User: How can a nanobody grip a site that mixes acidic side chains, exposed backbone and hydrophobic patches, much of it on loops? The target is a CAP domain-containing protein from Eubacterium, possibly just one domain of it.

Target sequence: MFYFLSRVRTTECDELFSYTRPDGTSYFTAFKQAGIDDWTRRAENLAEDYDTPAEVVNAWMKSPTHKANIMNGEFEYIGIGCVKVGEHIYWTQEFLTR

Starting nanobody: QVQLQESGGGLVQAGGSLRLSCAVSGIIVSKNAMYWYRQAPGKQRELVAIITKRGKTLYADSAKGRFTISRDNTKNTVYLQMDNLKPEDTAVYYCNATRRVDQYWGQGTQVTVSS

In silico complex, binder last:
């Protein structure tokens, strides 16, 4: 289920690189569509056009809001997506606590 | 360096119209989603409109049917046409974009709608 969530969100970033989905709903609705509806907290980190996992994680760690999600010890599950579409590479992290 | 600069705000009577502009440098508006947000005094900043990379437009419920987001790729500029303005539309309007991991905001332009 978490693989599908990360895959769906990462693929959507090619049309709309945003925490808002191309259909106008919040990224939260992708959790529900993936069958994940028992969360109390969730978060998402997005990035585009980094070539490696190390580069993207380093970039997120330099951003206070993205770092806060990574460093939040309350999150129990972390999904990661990476998709190349044309000339662009999109990266996602999906965070969940129940 | 990325810069977003809004213009076109002002005082207008209810029922009137304004066109906001967002001049963009450092980000190509035809290759990135572009956003308008607004923030009224004492309220949280709220999304108003989106134009996607492919030109699809999305609107908050409060803006549907009255506001139109568009872009001019040759001028690298994003617009918000606001029609049938209401006092509730009074706010500072911000242009916004995201690239790589960062969000970029303009300084904002004040829109004041008098009854």

Advisor: Burying charged or polar groups costs them their water, so a binder needs to offer replacement partners while fitting the hydrophobic patches. All structures and binding effects here are computed predictions, not laboratory measurements. Numbering is sequential along each chain, with no antibody scheme, and every swap is on the binder.

User: What happens with tyrosine in place of Val101, in CDR3?

Advisor: The design underperforms the starting nanobody in silico. Valine nestles against the target's Ala47, Tyr50, Ala59 and Trp60, whereas tyrosine leaves the model unable to place the binder reliably. Its ring may be too bulky for this hydrophobic pocket.

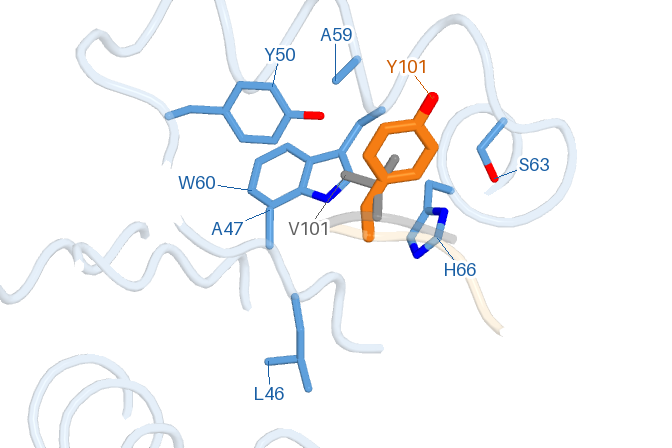
Tyrosine in place of Val101, with the old side chain gray, the new one orange and target residues, including Tyr50 and Trp60, blue. The close-ups each come from a single predicted structure, whose polar contacts are dashed; the text follows the consensus of the predictions, so the two can differ.

User: And isoleucine in place of Leu58, in CDR2?

Advisor: It scores about level with the start, which stays the baseline. Contact shifts from the target's Gly24 to Pro22, apparently an even trade along the same loop.

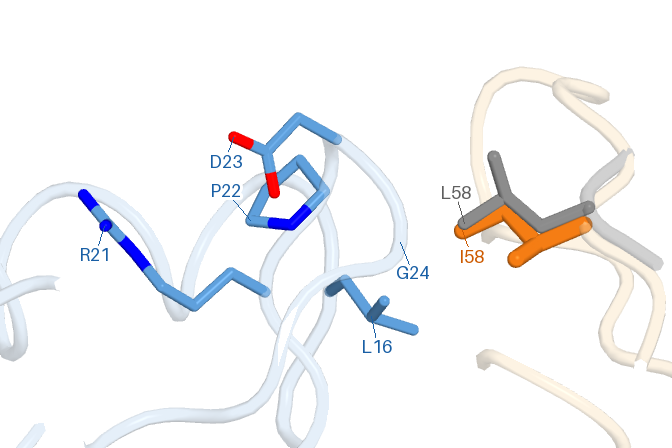
Isoleucine in place of Leu58, near target Pro22 and Gly24.

User: What about leucine in place of Thr98, in CDR3?

Advisor: This design is far more likely to bind, by the model, and becomes the baseline. Threonine rests against the target's Phe17, while leucine also reaches Tyr19. A larger, wholly nonpolar side chain probably suits these aromatics better. Elsewhere, binder Lys53 gains a hydrogen bond to the backbone of target Asp14, and binder Lys56 a salt bridge to target Glu15.

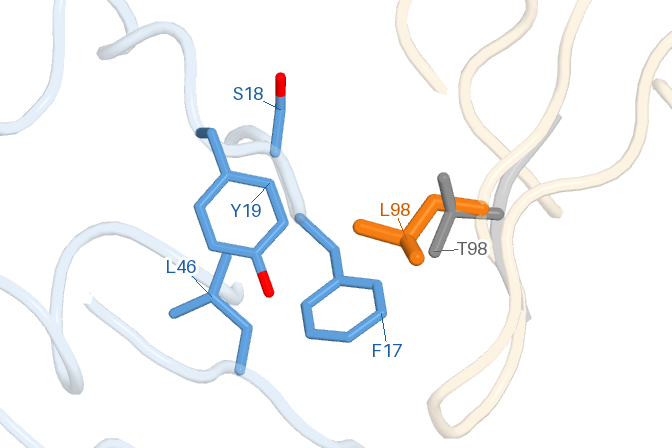
Leucine in place of Thr98, with target Phe17 and Tyr19.

User: With Leu98 kept, how does threonine in place of Ala33, in CDR1, fare?

Advisor: It scores below the baseline. Threonine presses against the target's Leu16, which alanine only grazes, but binder Ile50 loses its hold on that leucine. Binder Lys53 also gives up its bonds to target Asp14 and pairs with Glu48. The rearrangement seems to cost more than the new contact repays.

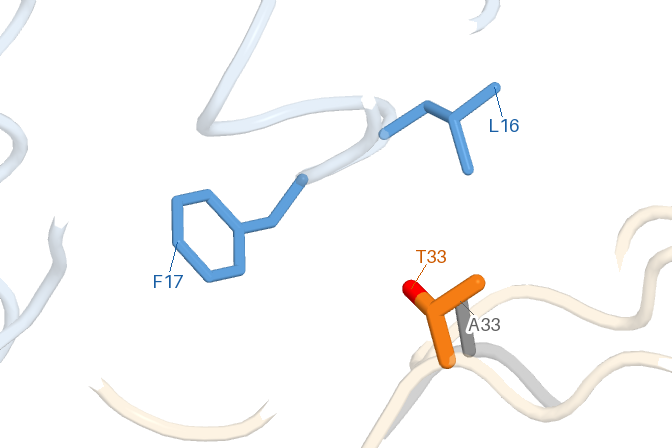
Threonine in place of Ala33, beside target Leu16 and Phe17.

User: Suppose we combine glycine in place of Thr52, arginine in place of Lys53 and isoleucine in place of Val101?

Advisor: The score is essentially unchanged, so the baseline stands. Glycine, like threonine, hardly meets the target, and isoleucine keeps valine's pocket contacts. In CDR2, arginine leaves target Asp14 to pair with Glu48 and lie against His88, retaining the hydrogen bond to Tyr90. Binder Leu98 loses target Tyr19, and gains and losses may cancel.

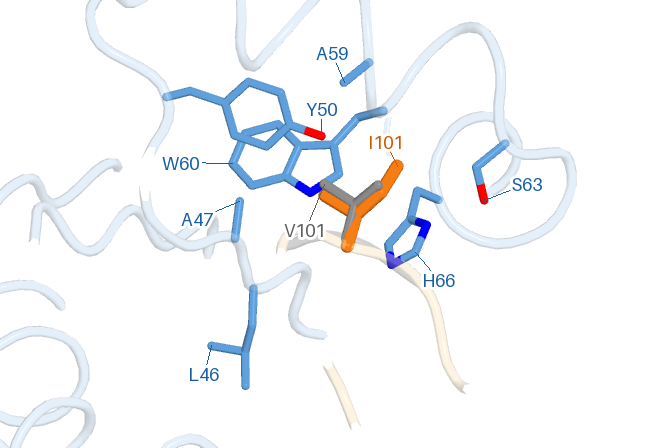
Isoleucine in place of Val101, among target Ala47, Tyr50, Ala59 and Trp60.

User: What does isoleucine in place of Val101 do alone?

Advisor: It ties with the baseline in silico, and valine stays. The same pocket contacts remain, joined by a hydrogen bond from the binder's backbone to target His66. The pocket appears to accept an extra carbon without rewarding it.

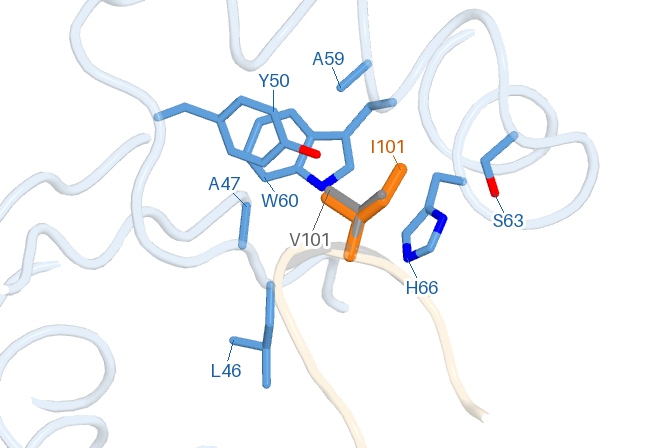
Isoleucine in place of Val101, with target Tyr50, Trp60 and His66.

User: How about threonine in place of Ala33, glycine in place of Thr52 and arginine in place of Lys53?

Advisor: Together they far outperform the baseline in silico, and all are carried forward with Leu98. Thr33 now hydrogen-bonds to the backbone of target Phe17, while binder Tyr35 loses its bond there. Arg53 trades target Asp14 and Tyr90 for a salt bridge to Glu48 and contact with His88. Binder Leu58 gains target Leu16 and Gly24.

Threonine alone scores lower, and the other two swaps bring no gain alongside Ile101, so the effects seem interdependent. Perhaps glycine, lacking a side chain, lets the loops settle differently.

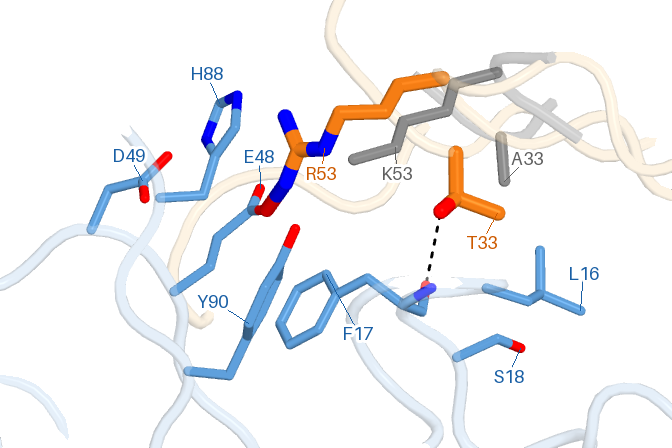
Arginine in place of Lys53 and threonine in place of Ala33, with target Phe17, Glu48 and His88.

User: From there, what about serine in place of Thr33, aspartate in place of Gly52 and serine in place of Arg53?

Advisor: The result is far inferior by the score. Ser33 loses the hydrogen bond to target Phe17, and Ser53 finds no lasting partner. Asp52 puts a negative charge near target Glu15, whose salt bridge to binder Lys56 disappears. Poorer charge matching is plausible, though no swap can be singled out.

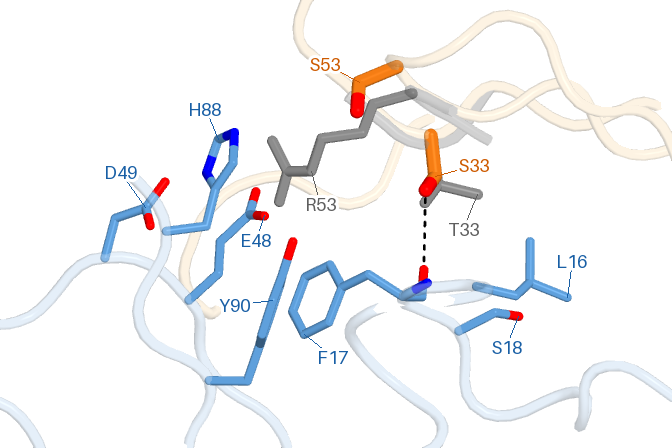
Serine in place of both Arg53 and Thr33, with target Phe17, Glu48 and His88.

User: And valine in place of Ile50, threonine in place of Leu58 and tryptophan in place of Arg100?

Advisor: By the model, this design is less likely to bind. In CDR3, tryptophan keeps arginine's backbone-mediated bonds to target Glu48 and its contact with Tyr50, but loses the hydrogen bond to the Asp49 backbone. Thr58 bonds to the backbone of target Pro22 but releases Leu16, which binder Val50 now touches. Losing positive charge beside acidic residues may contribute.

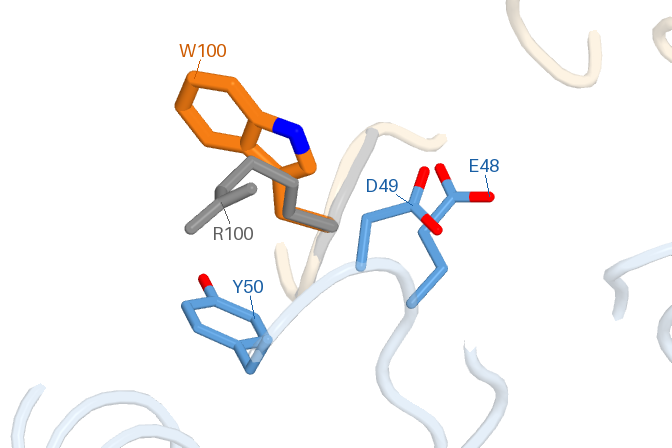
Tryptophan in place of Arg100, beside target Glu48, Asp49 and Tyr50.

User: What comes of lysine in place of Arg53, serine in place of Lys56 and isoleucine in place of Leu98?

Advisor: It falls far below the baseline in silico. Lys53 preserves arginine's contacts and adds target Tyr90, and Ile98 still meets target Phe17. Ser56, however, gives up the salt bridge to target Glu15, the contacts with Leu16 and Pro22, and the bond to Pro22's backbone. That makes it the likeliest cause, although it is not isolated.

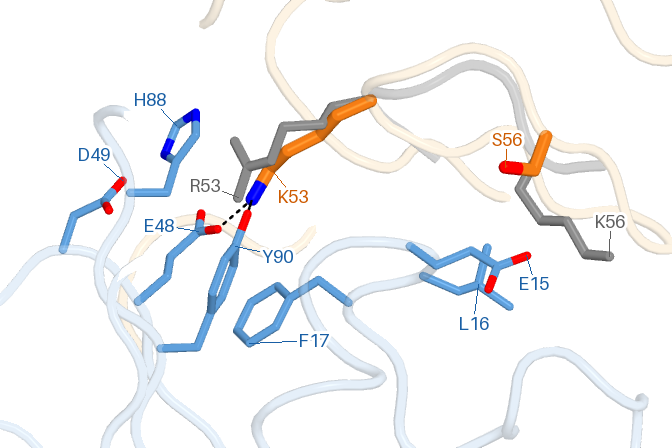
Lysine in place of Arg53 and serine in place of Lys56, with target Glu15, Glu48 and Tyr90.

User: How does methionine in place of Val101 compare?

Advisor: It scores about the same and is not kept. Methionine holds on to the target's Ala47, Ala59 and Trp60, exchanging Tyr50 for His66. Its flexible chain can presumably adapt where a rigid ring cannot.

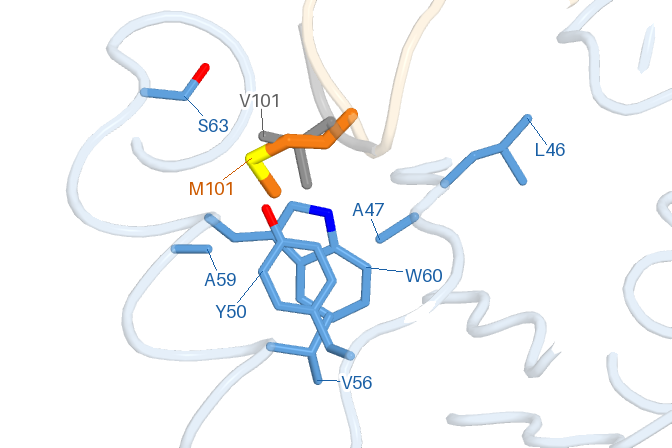
Methionine in place of Val101, among target Ala47, Ala59 and Trp60.

User: What about glutamate in place of Gly52, isoleucine in place of Leu58 and glutamine in place of Arg100?

Advisor: The design underperforms by a wide margin in silico. Glu52 sets a charge against the target's hydrophobic Leu16, and Ile58 loses target Gly24. Gln100, like tryptophan, keeps target Glu48 and Tyr50 but drops the Asp49 bond. Adding an acid while removing a base probably suits this acidic surface poorly.

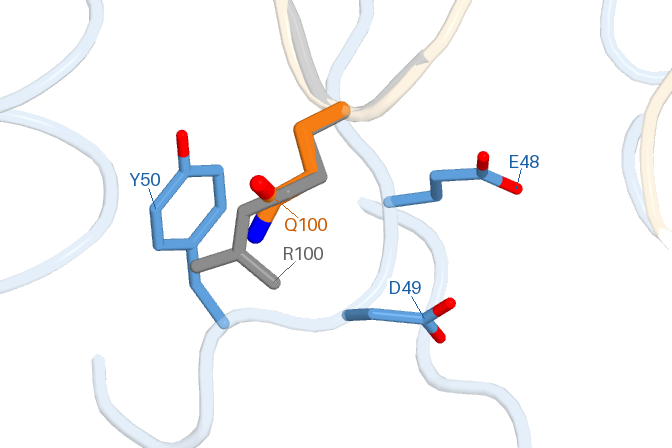
Glutamine in place of Arg100, with target Glu48, Asp49 and Tyr50.

User: And isoleucine in place of Thr33, leucine in place of Tyr35 and tyrosine in place of Arg53?

Advisor: This is far less likely to bind, by the model, which finds no dependable arrangement for the complex. The swaps remove the hydroxyls that bond to target Phe17 and Ser18, along with the charge that pairs with Glu48. Any of those losses could matter.

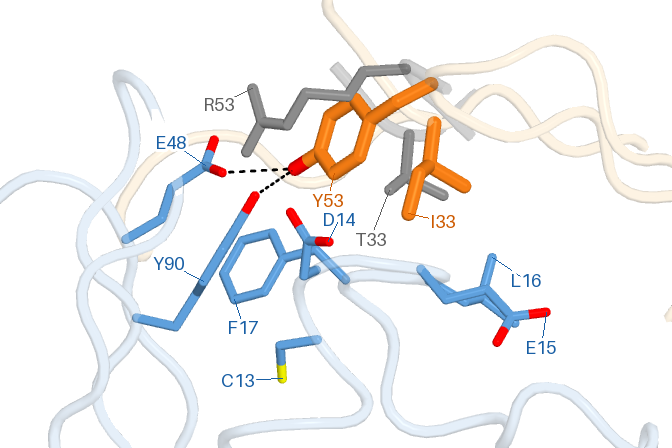
Tyrosine in place of Arg53 and isoleucine in place of Thr33, with target Phe17 and Glu48.

User: What happens with threonine in place of Arg53, tyrosine in place of Arg100 and isoleucine in place of Val101?

Advisor: It is inferior by the score. Thr53 lets go of target Glu48 and His88, and Tyr100 loses the bond to target Asp49. Ile101 keeps its pocket contacts and is neutral alone in an earlier design, so suspicion falls on the lost arginines.

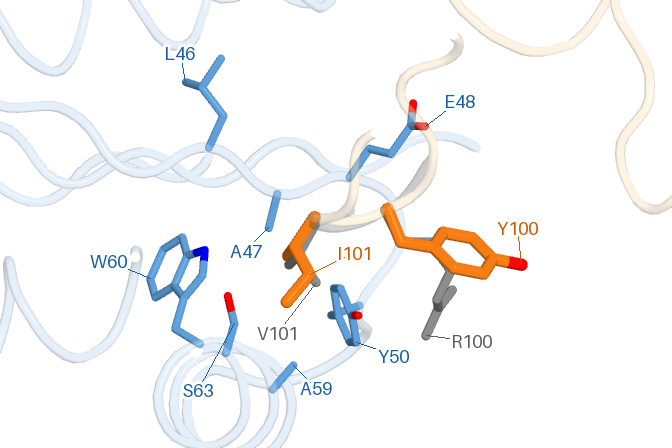
Isoleucine in place of Val101 and tyrosine in place of Arg100, with target Glu48, Tyr50 and Trp60.

User: How about proline in place of Arg53, glycine in place of Leu58 and lysine in place of Arg99?

Advisor: It scores far below the baseline, and the binder's placement becomes uncertain. Proline cannot pair with target Glu48 and may distort CDR2, while glycine removes the side chain covering target Leu16, Pro22 and Gly24. Arg99 only brushes target Glu48, so it has little contact to lose.

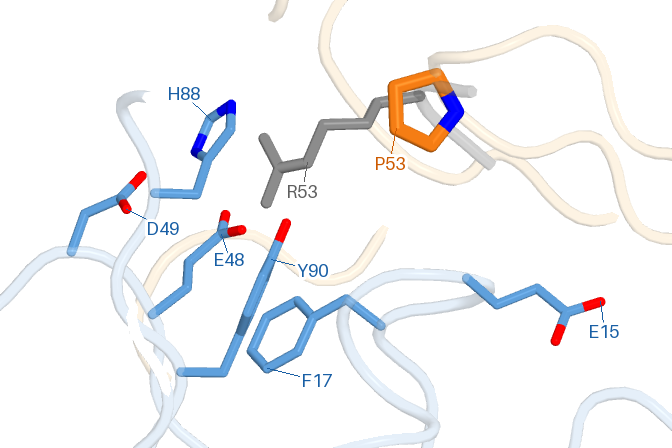
Proline in place of Arg53, near target Glu48 and His88.

User: And lysine in place of Arg99 by itself?

Advisor: It matches the baseline in silico, and arginine stays. Either side chain just skims target Glu48. This points to the proline, the glycine or both as the cause of the preceding drop.

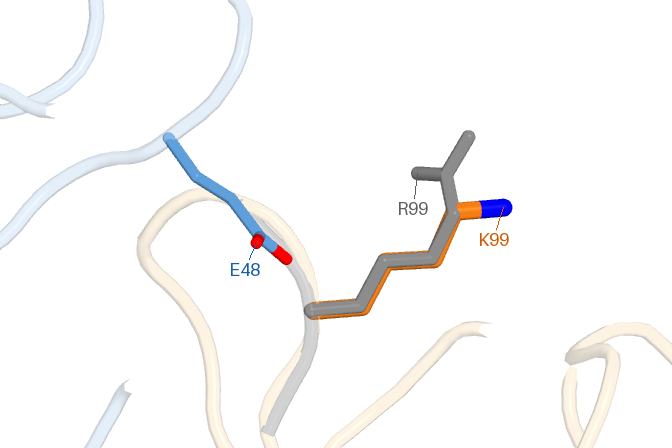
Lysine in place of Arg99, beside target Glu48.

User: Which design comes out best overall?

Advisor: The one carrying Thr33, Gly52, Arg53 and Leu98. It far outperforms the start in silico, with a confidently predicted interface.

Final nanobody: QVQLQESGGGLVQAGGSLRLSCAVSGIIVSKNTMYWYRQAPGKQRELVAIIGRRGKTLYADSAKGRFTISRDNTKNTVYLQMDNLKPEDTAVYYCNALRRVDQYWGQGTQVTVSS

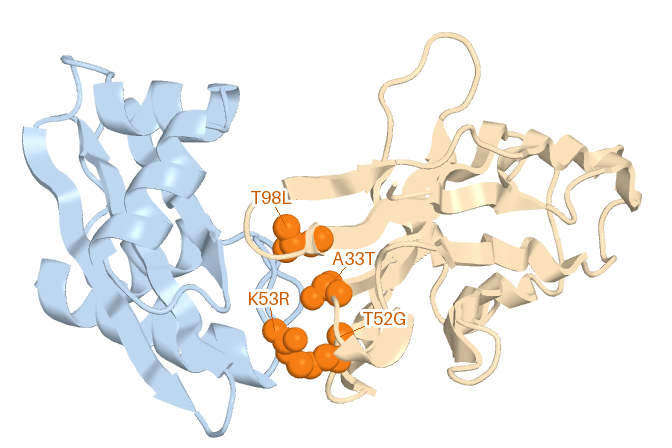
The whole final complex, with the target pale blue, the binder pale orange and side chains that differ from the start as orange spheres.

User: So what does this target want from a binder?

Advisor: The predictions favor long, positive side chains facing its acids: binder Arg53 at target Glu48, Arg54 at Asp14, Lys56 at Glu15, and Arg100 by Asp49, with its backbone bonded to Glu48. They favor hydroxyls on binder Thr33 and Tyr35 for the target's Phe17 backbone and Ser18, with Thr33 helping only in company with Gly52 and Arg53.

Nonpolar contact comes from binder Ile50 at target Thr20, Leu58 over Leu16, Pro22 and Gly24, and Val101 in the Trp60 pocket, where isoleucine and methionine score similarly. Leucine at binder position 98, against target Phe17, is the clearest single gain.

The predictions disfavor tyrosine at binder position 101. On the weaker evidence of combined swaps, they also argue against acids at 52, stripping the side chain from 58, and removing the positive charge at 53, 56 or 100.